The starting design is a 124-residue nanobody (VHH) that sits against strands, loops and a short stretch of helix on its target, the 3-hydroxyacyl-[acyl-carrier-protein] dehydratase FabZ. All structures and effects on binding described here are computed predictions, not laboratory measurements.

Target sequence: MIADIRRVLPHRYPMLLVDAVTELVPGERLTARKAVTANEPWYADLPDDLRAEQLAYPQVLLVESWCQAAGVLATWESPNPDVLTGTVMLFGGISGIEFHRPVMPGDVVEHHVEVFRALTDTVMFTGRSTVDGEAALTVSRIVMAFRPASVLLPDSLGRK

Starting nanobody: QVQLQESGGGLVQPGSSLRLSCAASGFLFGFYRMHWVRQAPGKGPEWVSSINPSGSTKNYATSVKGRFSISRDNPSKTLYLQMNSLRPEDSAVYYCAATDVNDYTHDVDLFLYRGQGTQVTVSS

This is the structural model for those sequences.
């Protein structure tokens, strides 16, 4: 569960934003869960007089959480959390992001990710995030590229 | 450079078994639906079997169901076909092929990648 997520993703506190995988069909789809609580770093030092809507989970973090769920699906059968060797996954872009309702402390977000298309060295995912079955986020496409780890190193003579 | 390389074919007697392998490279093997297709001389290609990326869903042509078993090993990027109780009509060149995970076609003309094939000959 969480140990499996930590095996395939490099993210750690406070940026590990996926709590559990609840359904997994490797290479095809994944459902993951993120509980949103009042006790998260982004809620530190908030004024006492905020309106309820100002306590919504930040939209940028909701997207990041969904992208991490996509990352779990993308790397499940070929984990490389140490990005220094082998094949690394690089973020290639995200599009068609729509927000449909706020996510509040006390909500459990359910991320749904599915493979849209696979190419030779690139995979594209689509999906949504829901709270109690109601859409909070939809994503038309995220692009993940897989490259040799050597692309992260400075150029050296004789390489390539 | 997508490569699919089949092996394990040969000349065998009816009732024999063979295990075909397909070594894949140059594409994200674990995200593809994989297939076996065969083609006898003078005939069109015939879809034989398919397997989804995780290996959990397997499909077979009626002519081979119960005798053939498809499998895959994603860490080694290898597809397999175990062929038991071989018959003369199973004689063909066997190819492995790949399609998009969401493409459930058995139309072999629509496959994205296809290997060079391995010959299986069953003769009495």
């Amino acid at each position: 569960m969480i140990a499996d997520i930590r095996r395939v993703l490099p993210h750690r506190y406070p940026m590990l934003l996926v709590d559990a995988v609840t359904e997994l069909v490797p290479g095809e789809r994944l459902t993951a869960r993120k509980a949103v609580t009042a006790n998260e770093p982004w809620y530190a030092d908030l004024p006492d007089d905020l309106r309820a809507e100002q306590l919504a989970y930040p939209q940028v973090l909701l997207v990041e959480s969904w992208c991490q769920a996509a990352g779990v699906l993308a790397t499940w059968e070929s984990p490389n959390p140490d990005v220094l060797t082998g094949t690394v996954m690089l973020f290639g872009g995200i599009s068609g992001i729509e927000f449909h309702r706020p996510v509040m402390p006390g909500d459990v977000v359910e991320h749904h990710v599915e493979v849209f298309r696979a190419l030779t060295d690139t995979v594209m995912f689509t999906g949504r995030s829901t709270v109690d079955g109601e859409a909070a986020l939809t994503v038309s496409r995220i692009v993940m590229a897989f490259r040799p780890a050597s692309v992260l190193l400075p150029d050296s003579l004789g390489r390539k | 450079q997508v490569q699919l390389q089949e092996s394990g074919g040969g000349l065998v007697q009816p009732g024999s078994s063979l295990r075909l392998s397909c070594a894949a490279s140059g594409f994200l093997f674990g995200f593809y639906r994989m297939h076996w297709v065969r083609q006898a001389p003078g005939k069109g290609p015939e879809w034989v079997s398919s397997i989804n990326p995780s290996g959990s869903t397997k499909n077979y042509a009626t002519s081979v169901k119960g005798r053939f078993s498809i499998s895959r090993d994603n860490p080694s990027k290898t597809l397999y076909l175990q062929m038991n109780s071989l018959r003369p009509e199973d004689s063909a060149v066997y190819y492995c092929a790949a399609t998009d995970v969401n493409d459930y076609t058995h139309d072999v003309d629509l496959f994205l990648y296809r290997g060079q094939g391995t010959q299986v000959t069953v003769s009495s």

Residues are numbered sequentially along each chain, not by an antibody scheme. In the binder's CDR1, F27 and L28 meet the target loop around T120, F31 rests on a hydrophobic patch, and Y32 lies against target A118. CDR2 residues N52, P53 and S54 cover target P26 to E28, while framework N74 hydrogen-bonds to target E77. From CDR3, V101 touches target E28 and V115, and N102 hydrogen-bonds to the V115 backbone.

Each step mutates the current lead, meaning the best design so far.

## Step 1: F31→W

Problem: True or false: the F31→W variant would outperform the starting design in binding FabZ.

Solution: False; it is predicted to underperform badly. Binder F31 nestles against target G27, A74, V115, V123 and F125, whereas the tryptophan variant cannot be placed reliably. The double ring is probably too large for this patch.

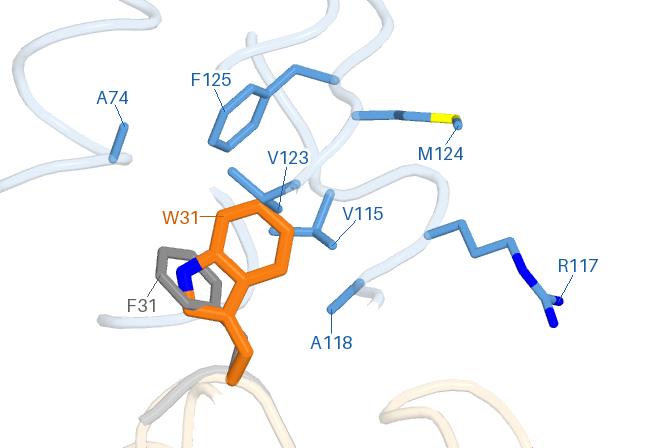
F31→W laid onto the earlier pose near target A74, V115, V123 and F125, with the old side chain gray, the new one orange and target residues blue. Only one of the repeated predictions is pictured each time, with dashes for its possible hydrogen bonds; the discussion ignores those that don't recur across predictions.

## Step 2: L28→F

Problem: Say what L28→F does to the interaction with the target.

Solution: It greatly loosens the predicted interaction. Binder L28 contacts target T120, D121, T122 and F146, and shares a main-chain hydrogen bond with T120. With phenylalanine, no dependable binding arrangement emerges. A rigid ring may not fit where the two backbones come so close.

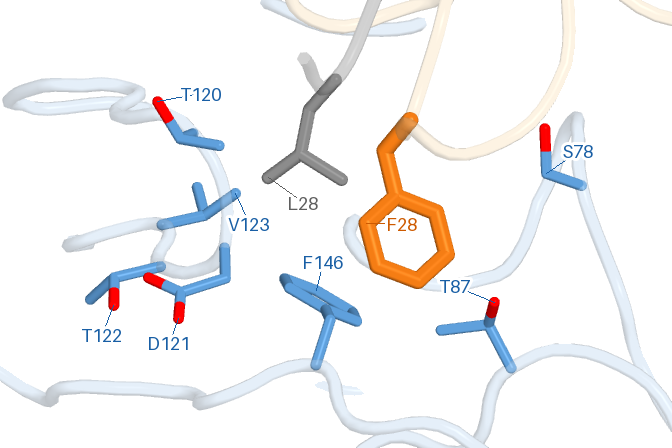
L28→F beside target T120, D121, T122 and F146.

## Step 3: L28→I

Problem: Compare the L28→I variant with the current lead: which binds more tightly?

Solution: The lead is predicted to. The variant's position is uncertain, so leucine's contacts with the target's T120 loop cannot be assumed to survive. Isoleucine matches leucine in size but branches nearer the backbone, which suggests that shape matters here as well as bulk.

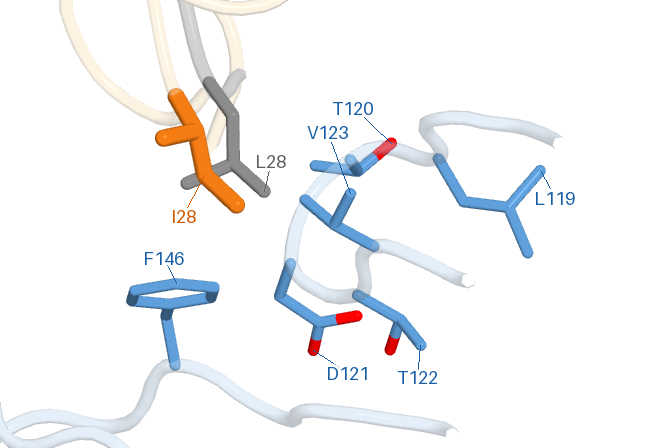
L28→I with target L119 to V123 and F146.

## Step 4: S54→L

Problem: Is S54→L likely to hurt the interaction?

Solution: Yes, it is expected to hurt severely. Binder S54 in CDR2 rests against target P26, and the leucine variant finds no convincing pose. Although leucine can pair well with a proline ring, this spot may suit only a small or polar side chain.

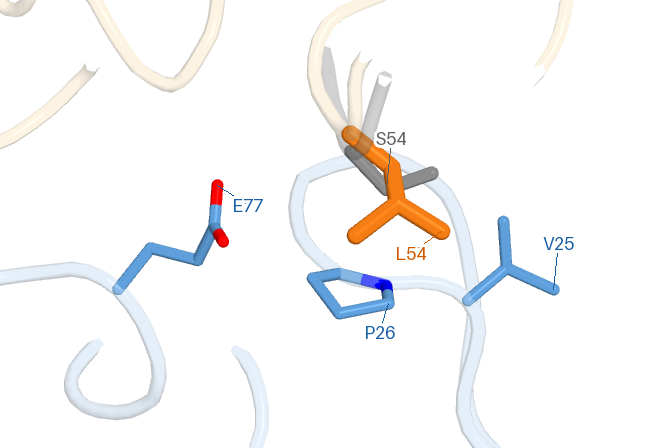
S54→L near target V25, P26 and E77.

## Step 5: F27→T

Problem: Sort F27→T into one of three bins: stronger binder, weaker binder or no change.

Solution: No appreciable change is predicted, and the mutation is not kept. Binder residue 27 trades target T120 for S78 and T87. Binder L28 loses its packing and hydrogen bond with T120 but reaches target V123, and binder V101 leaves target E28. Meanwhile, binder S54 gains a backbone-mediated hydrogen bond with E28, and binder D100 forms a salt bridge with target R117. These gains and losses plausibly cancel.

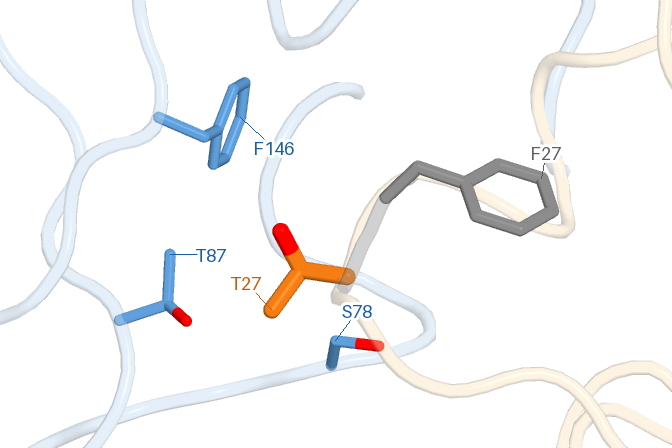
F27→T, with the old binder laid onto the new pose, near target S78, T87 and F146.

## Step 6: P53→Y

Problem: True or false: the P53→Y variant would bind better than the current lead.

Solution: False; its computed binding is far poorer. Binder P53 fits against target G27 and E28, but with tyrosine the nanobody has no trustworthy placement. Proline is compact and restrains the backbone, so the mutation may both crowd the target and unsettle CDR2.

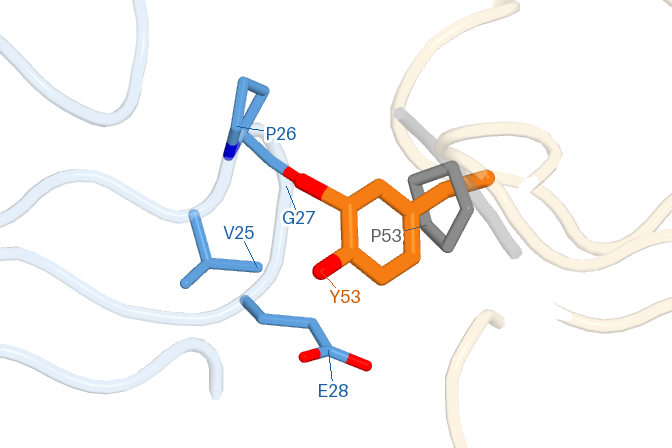
P53→Y beside target V25 to E28.

## Step 7: G30→S

Problem: Say what G30→S does to the interaction.

Solution: Nothing notable; the modelled interaction holds. Binder G30 in CDR1 only grazes target G27 and E77, while serine settles against E77. There seems to be room for a small side chain but little reward for it, and the lead keeps glycine.

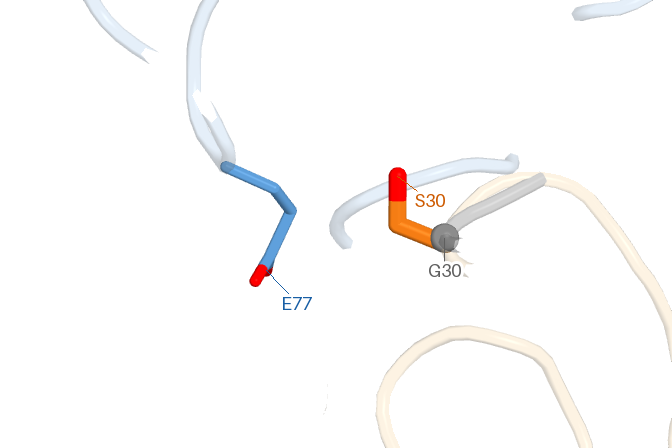
G30→S next to target E77.

## Step 8: L28→W

Problem: Which binds more tightly, the L28→W variant or the current lead?

Solution: The lead, by a wide predicted margin. Leucine's fit against the target's T120 loop and F146 gives way to an uncertain complex. As with phenylalanine, a broad aromatic group appears hard to accommodate.

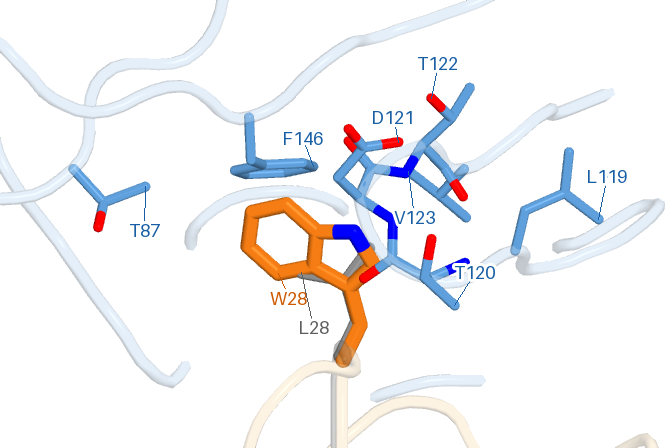
L28→W laid onto the earlier pose, near target T120, D121, T122 and F146.

## Step 9: R33→M

Problem: Could you say whether R33→M is likely to hurt the interaction?

Solution: Yes, it is predicted to hurt. Binder R33 in CDR1 only brushes target E28, and the variant cannot be positioned with confidence, so direct contacts do not explain the loss. Arginine's positive charge may help near the acidic E28.

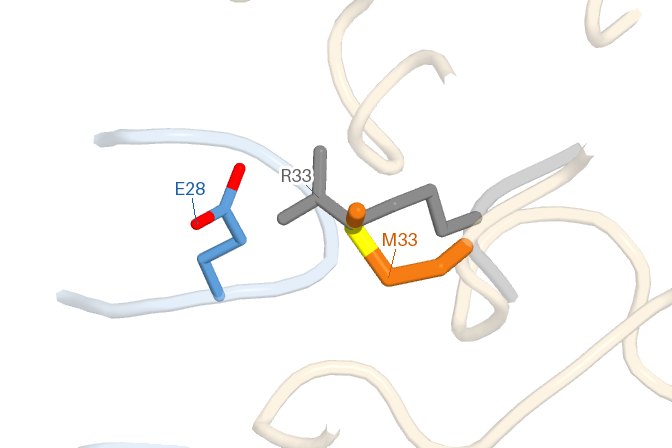
R33→M near target E28.

## Step 10: F31→N

Problem: Sort F31→N: stronger binder, weaker binder or no change.

Solution: A much weaker binder is predicted, with no reliable pose. Small, polar asparagine is probably a poor substitute for a phenyl ring against the nonpolar target residues V115, V123 and F125.

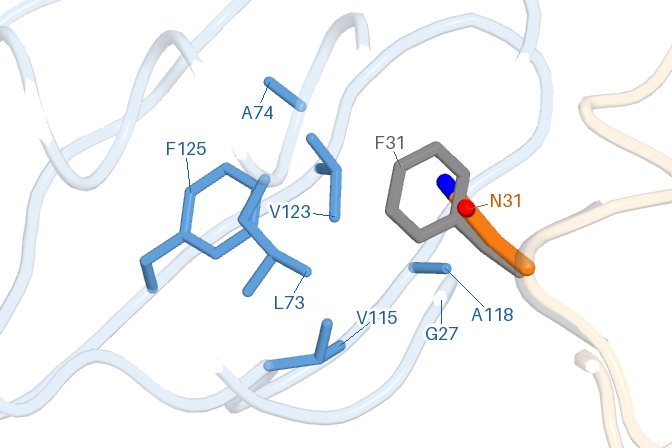
F31→N laid onto the earlier pose, among target A74, V115, V123 and F125.

## Step 11: Y32→F

Problem: True or false: the Y32→F variant would outperform the current lead.

Solution: True; it is predicted to bind better and becomes the lead. Binder Y32 touches target A118 and hydrogen-bonds to the backbone of A118 and L119. Phenylalanine gives up that bonding but lies against both residues. A hydroxyl must shed water to enter an interface, and here its hydrogen bonds may not repay that cost.

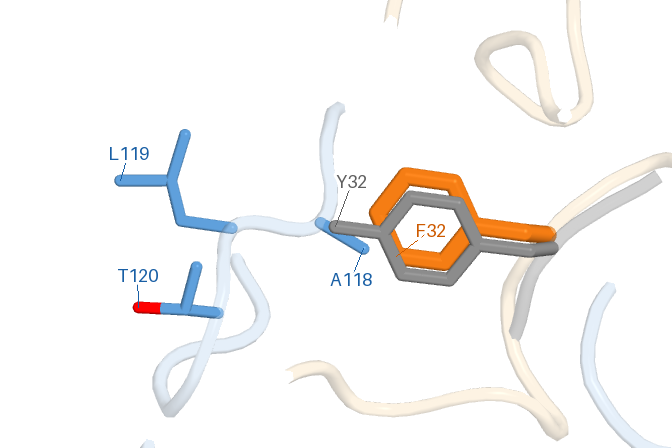
Y32→F beside target A118, L119 and T120.

## Step 12: D100→Q

Problem: Say what D100→Q does to the interaction of the lead, which now carries F32.

Solution: It greatly tightens the predicted interaction and is carried forward. In the preceding lead, CDR3 residue D100 forms a salt bridge with target R117. Glutamine instead lies along R117 and A118 and hydrogen-bonds to the A118 backbone. Binder N102 also shifts its hydrogen bond from the backbone of target V115 to that of F116. The longer, neutral side chain seems to gain more from close fit than aspartate does from charge.

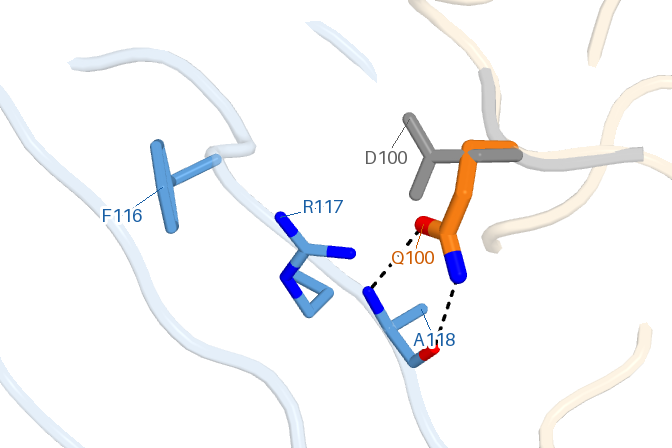
D100→Q with target F116, R117 and A118.

## Step 13: Q100→N

Problem: Compare the Q100→N variant with the current lead: which binds more tightly?

Solution: The lead is expected to. Asparagine hardly reaches target R117 and A118, and glutamine's hydrogen bond to the target backbone disappears. The amide is the same but the chain is one carbon shorter, which suggests that reach matters and neutrality alone is not enough.

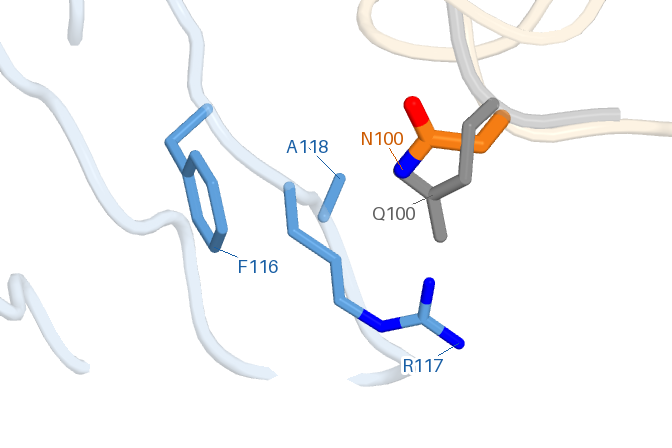
Q100→N with target F116, R117 and A118.

## Step 14: L28→Y

Problem: Would L28→Y be likely to harm the interaction?

Solution: Yes, the predicted harm is large. Tyrosine still contacts target T120, D121 and F146, and adds a hydrogen bond to the F146 backbone. However, it loses target T122 and the main-chain bond with T120. Binder F27 and F32 also lose touch with target T120 and L119, respectively, although binder N52 gains packing against target E28. The ring appears to pry CDR1 away from the target loop.

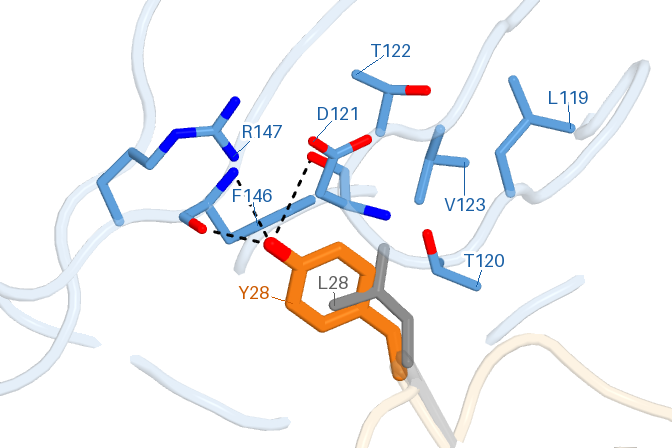
L28→Y near target T120, D121, T122 and F146.

## Step 15: F31→I

Problem: Does F31→I belong under stronger binder, weaker binder or no change?

Solution: Weaker binder, and the predicted drop is steep. The variant has no credible placement on the target. Isoleucine is hydrophobic, but it probably cannot span the patch from target A74 to V123 as the flat phenyl ring does.

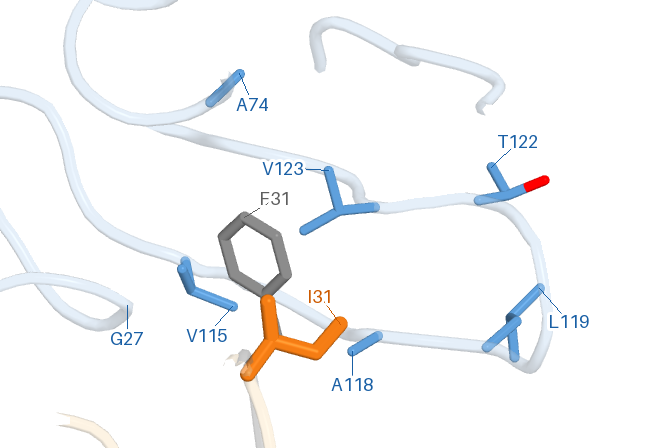
F31→I laid onto the earlier pose, near target G27, A74, V115 and V123.

## Step 16: R33→Y

Problem: True or false: the R33→Y variant would outperform the current lead.

Solution: False; its modelled binding is far worse. Tyrosine presses against target E28 and hydrogen-bonds to it, where arginine makes only glancing contact, so the contacts do not account for the result. As with methionine, loss of the positive charge is one possible cause.

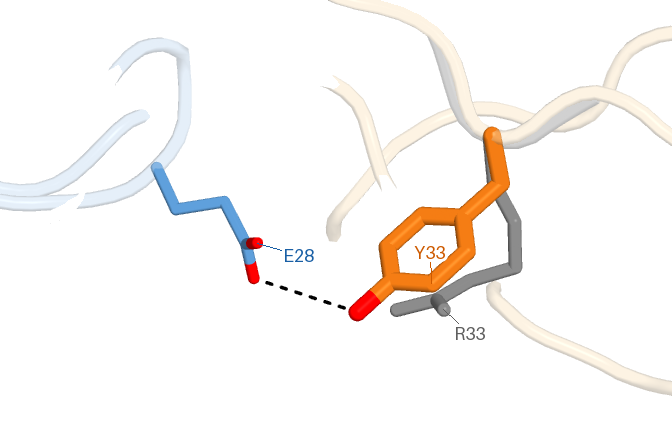
R33→Y beside target E28.

## Step 17: S54→I

Problem: Say what S54→I does to the interaction.

Solution: It loosens the predicted interaction. Isoleucine touches target P26 just as serine does, so the contacts offer no clear reason. Together with the leucine result, this suggests that larger hydrophobic groups suit the position poorly.

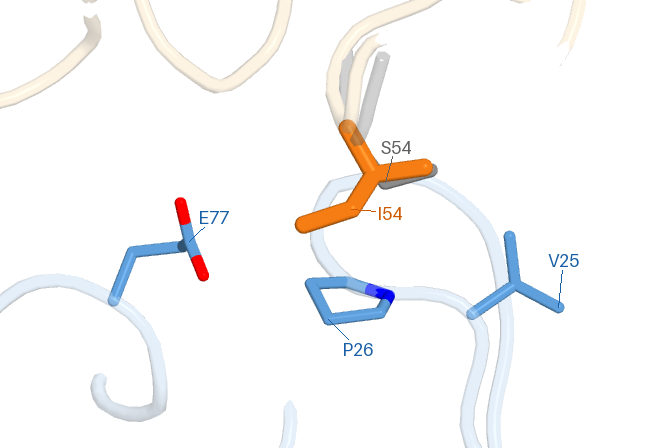
S54→I near target V25, P26 and E77.

## The final design

The best design is Y32→F + D100→Q, which is predicted to bind far better than the start and has a confidently modelled interface.

Final sequence: QVQLQESGGGLVQPGSSLRLSCAASGFLFGFFRMHWVRQAPGKGPEWVSSINPSGSTKNYATSVKGRFSISRDNPSKTLYLQMNSLRPEDSAVYYCAATQVNDYTHDVDLFLYRGQGTQVTVSS

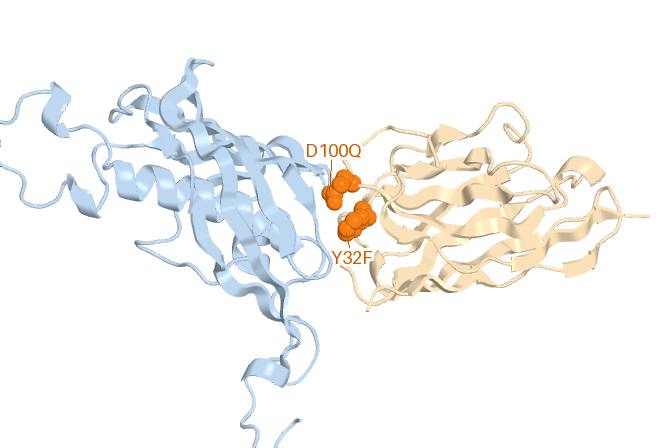
The whole final complex, with the target pale blue, the binder pale orange and the side chains from Y32→F + D100→Q as orange spheres.

The predictions favor a binder anchored by closely fitted hydrophobic side chains in CDR1. Binder position 28 prefers leucine against the target's T120 loop and F146, and position 31 prefers phenylalanine on the patch around target V115, V123 and F125. At position 32, phenylalanine does better than tyrosine beside target A118 and L119. In CDR3, glutamine at 100 has the length to bond to the target's A118 backbone, supported by binder V101 and N102 along the same strand.

They also favor keeping binder R33, the compact P53 and the small S54 near target P26 to E28, while threonine at 27 and serine at 30 are tolerated without clear gain. They argue against aromatic rings or isoleucine at 28; tryptophan, asparagine or isoleucine at 31; methionine or tyrosine at 33; added bulk at 53 or 54; and the shorter aspartate or asparagine at 100.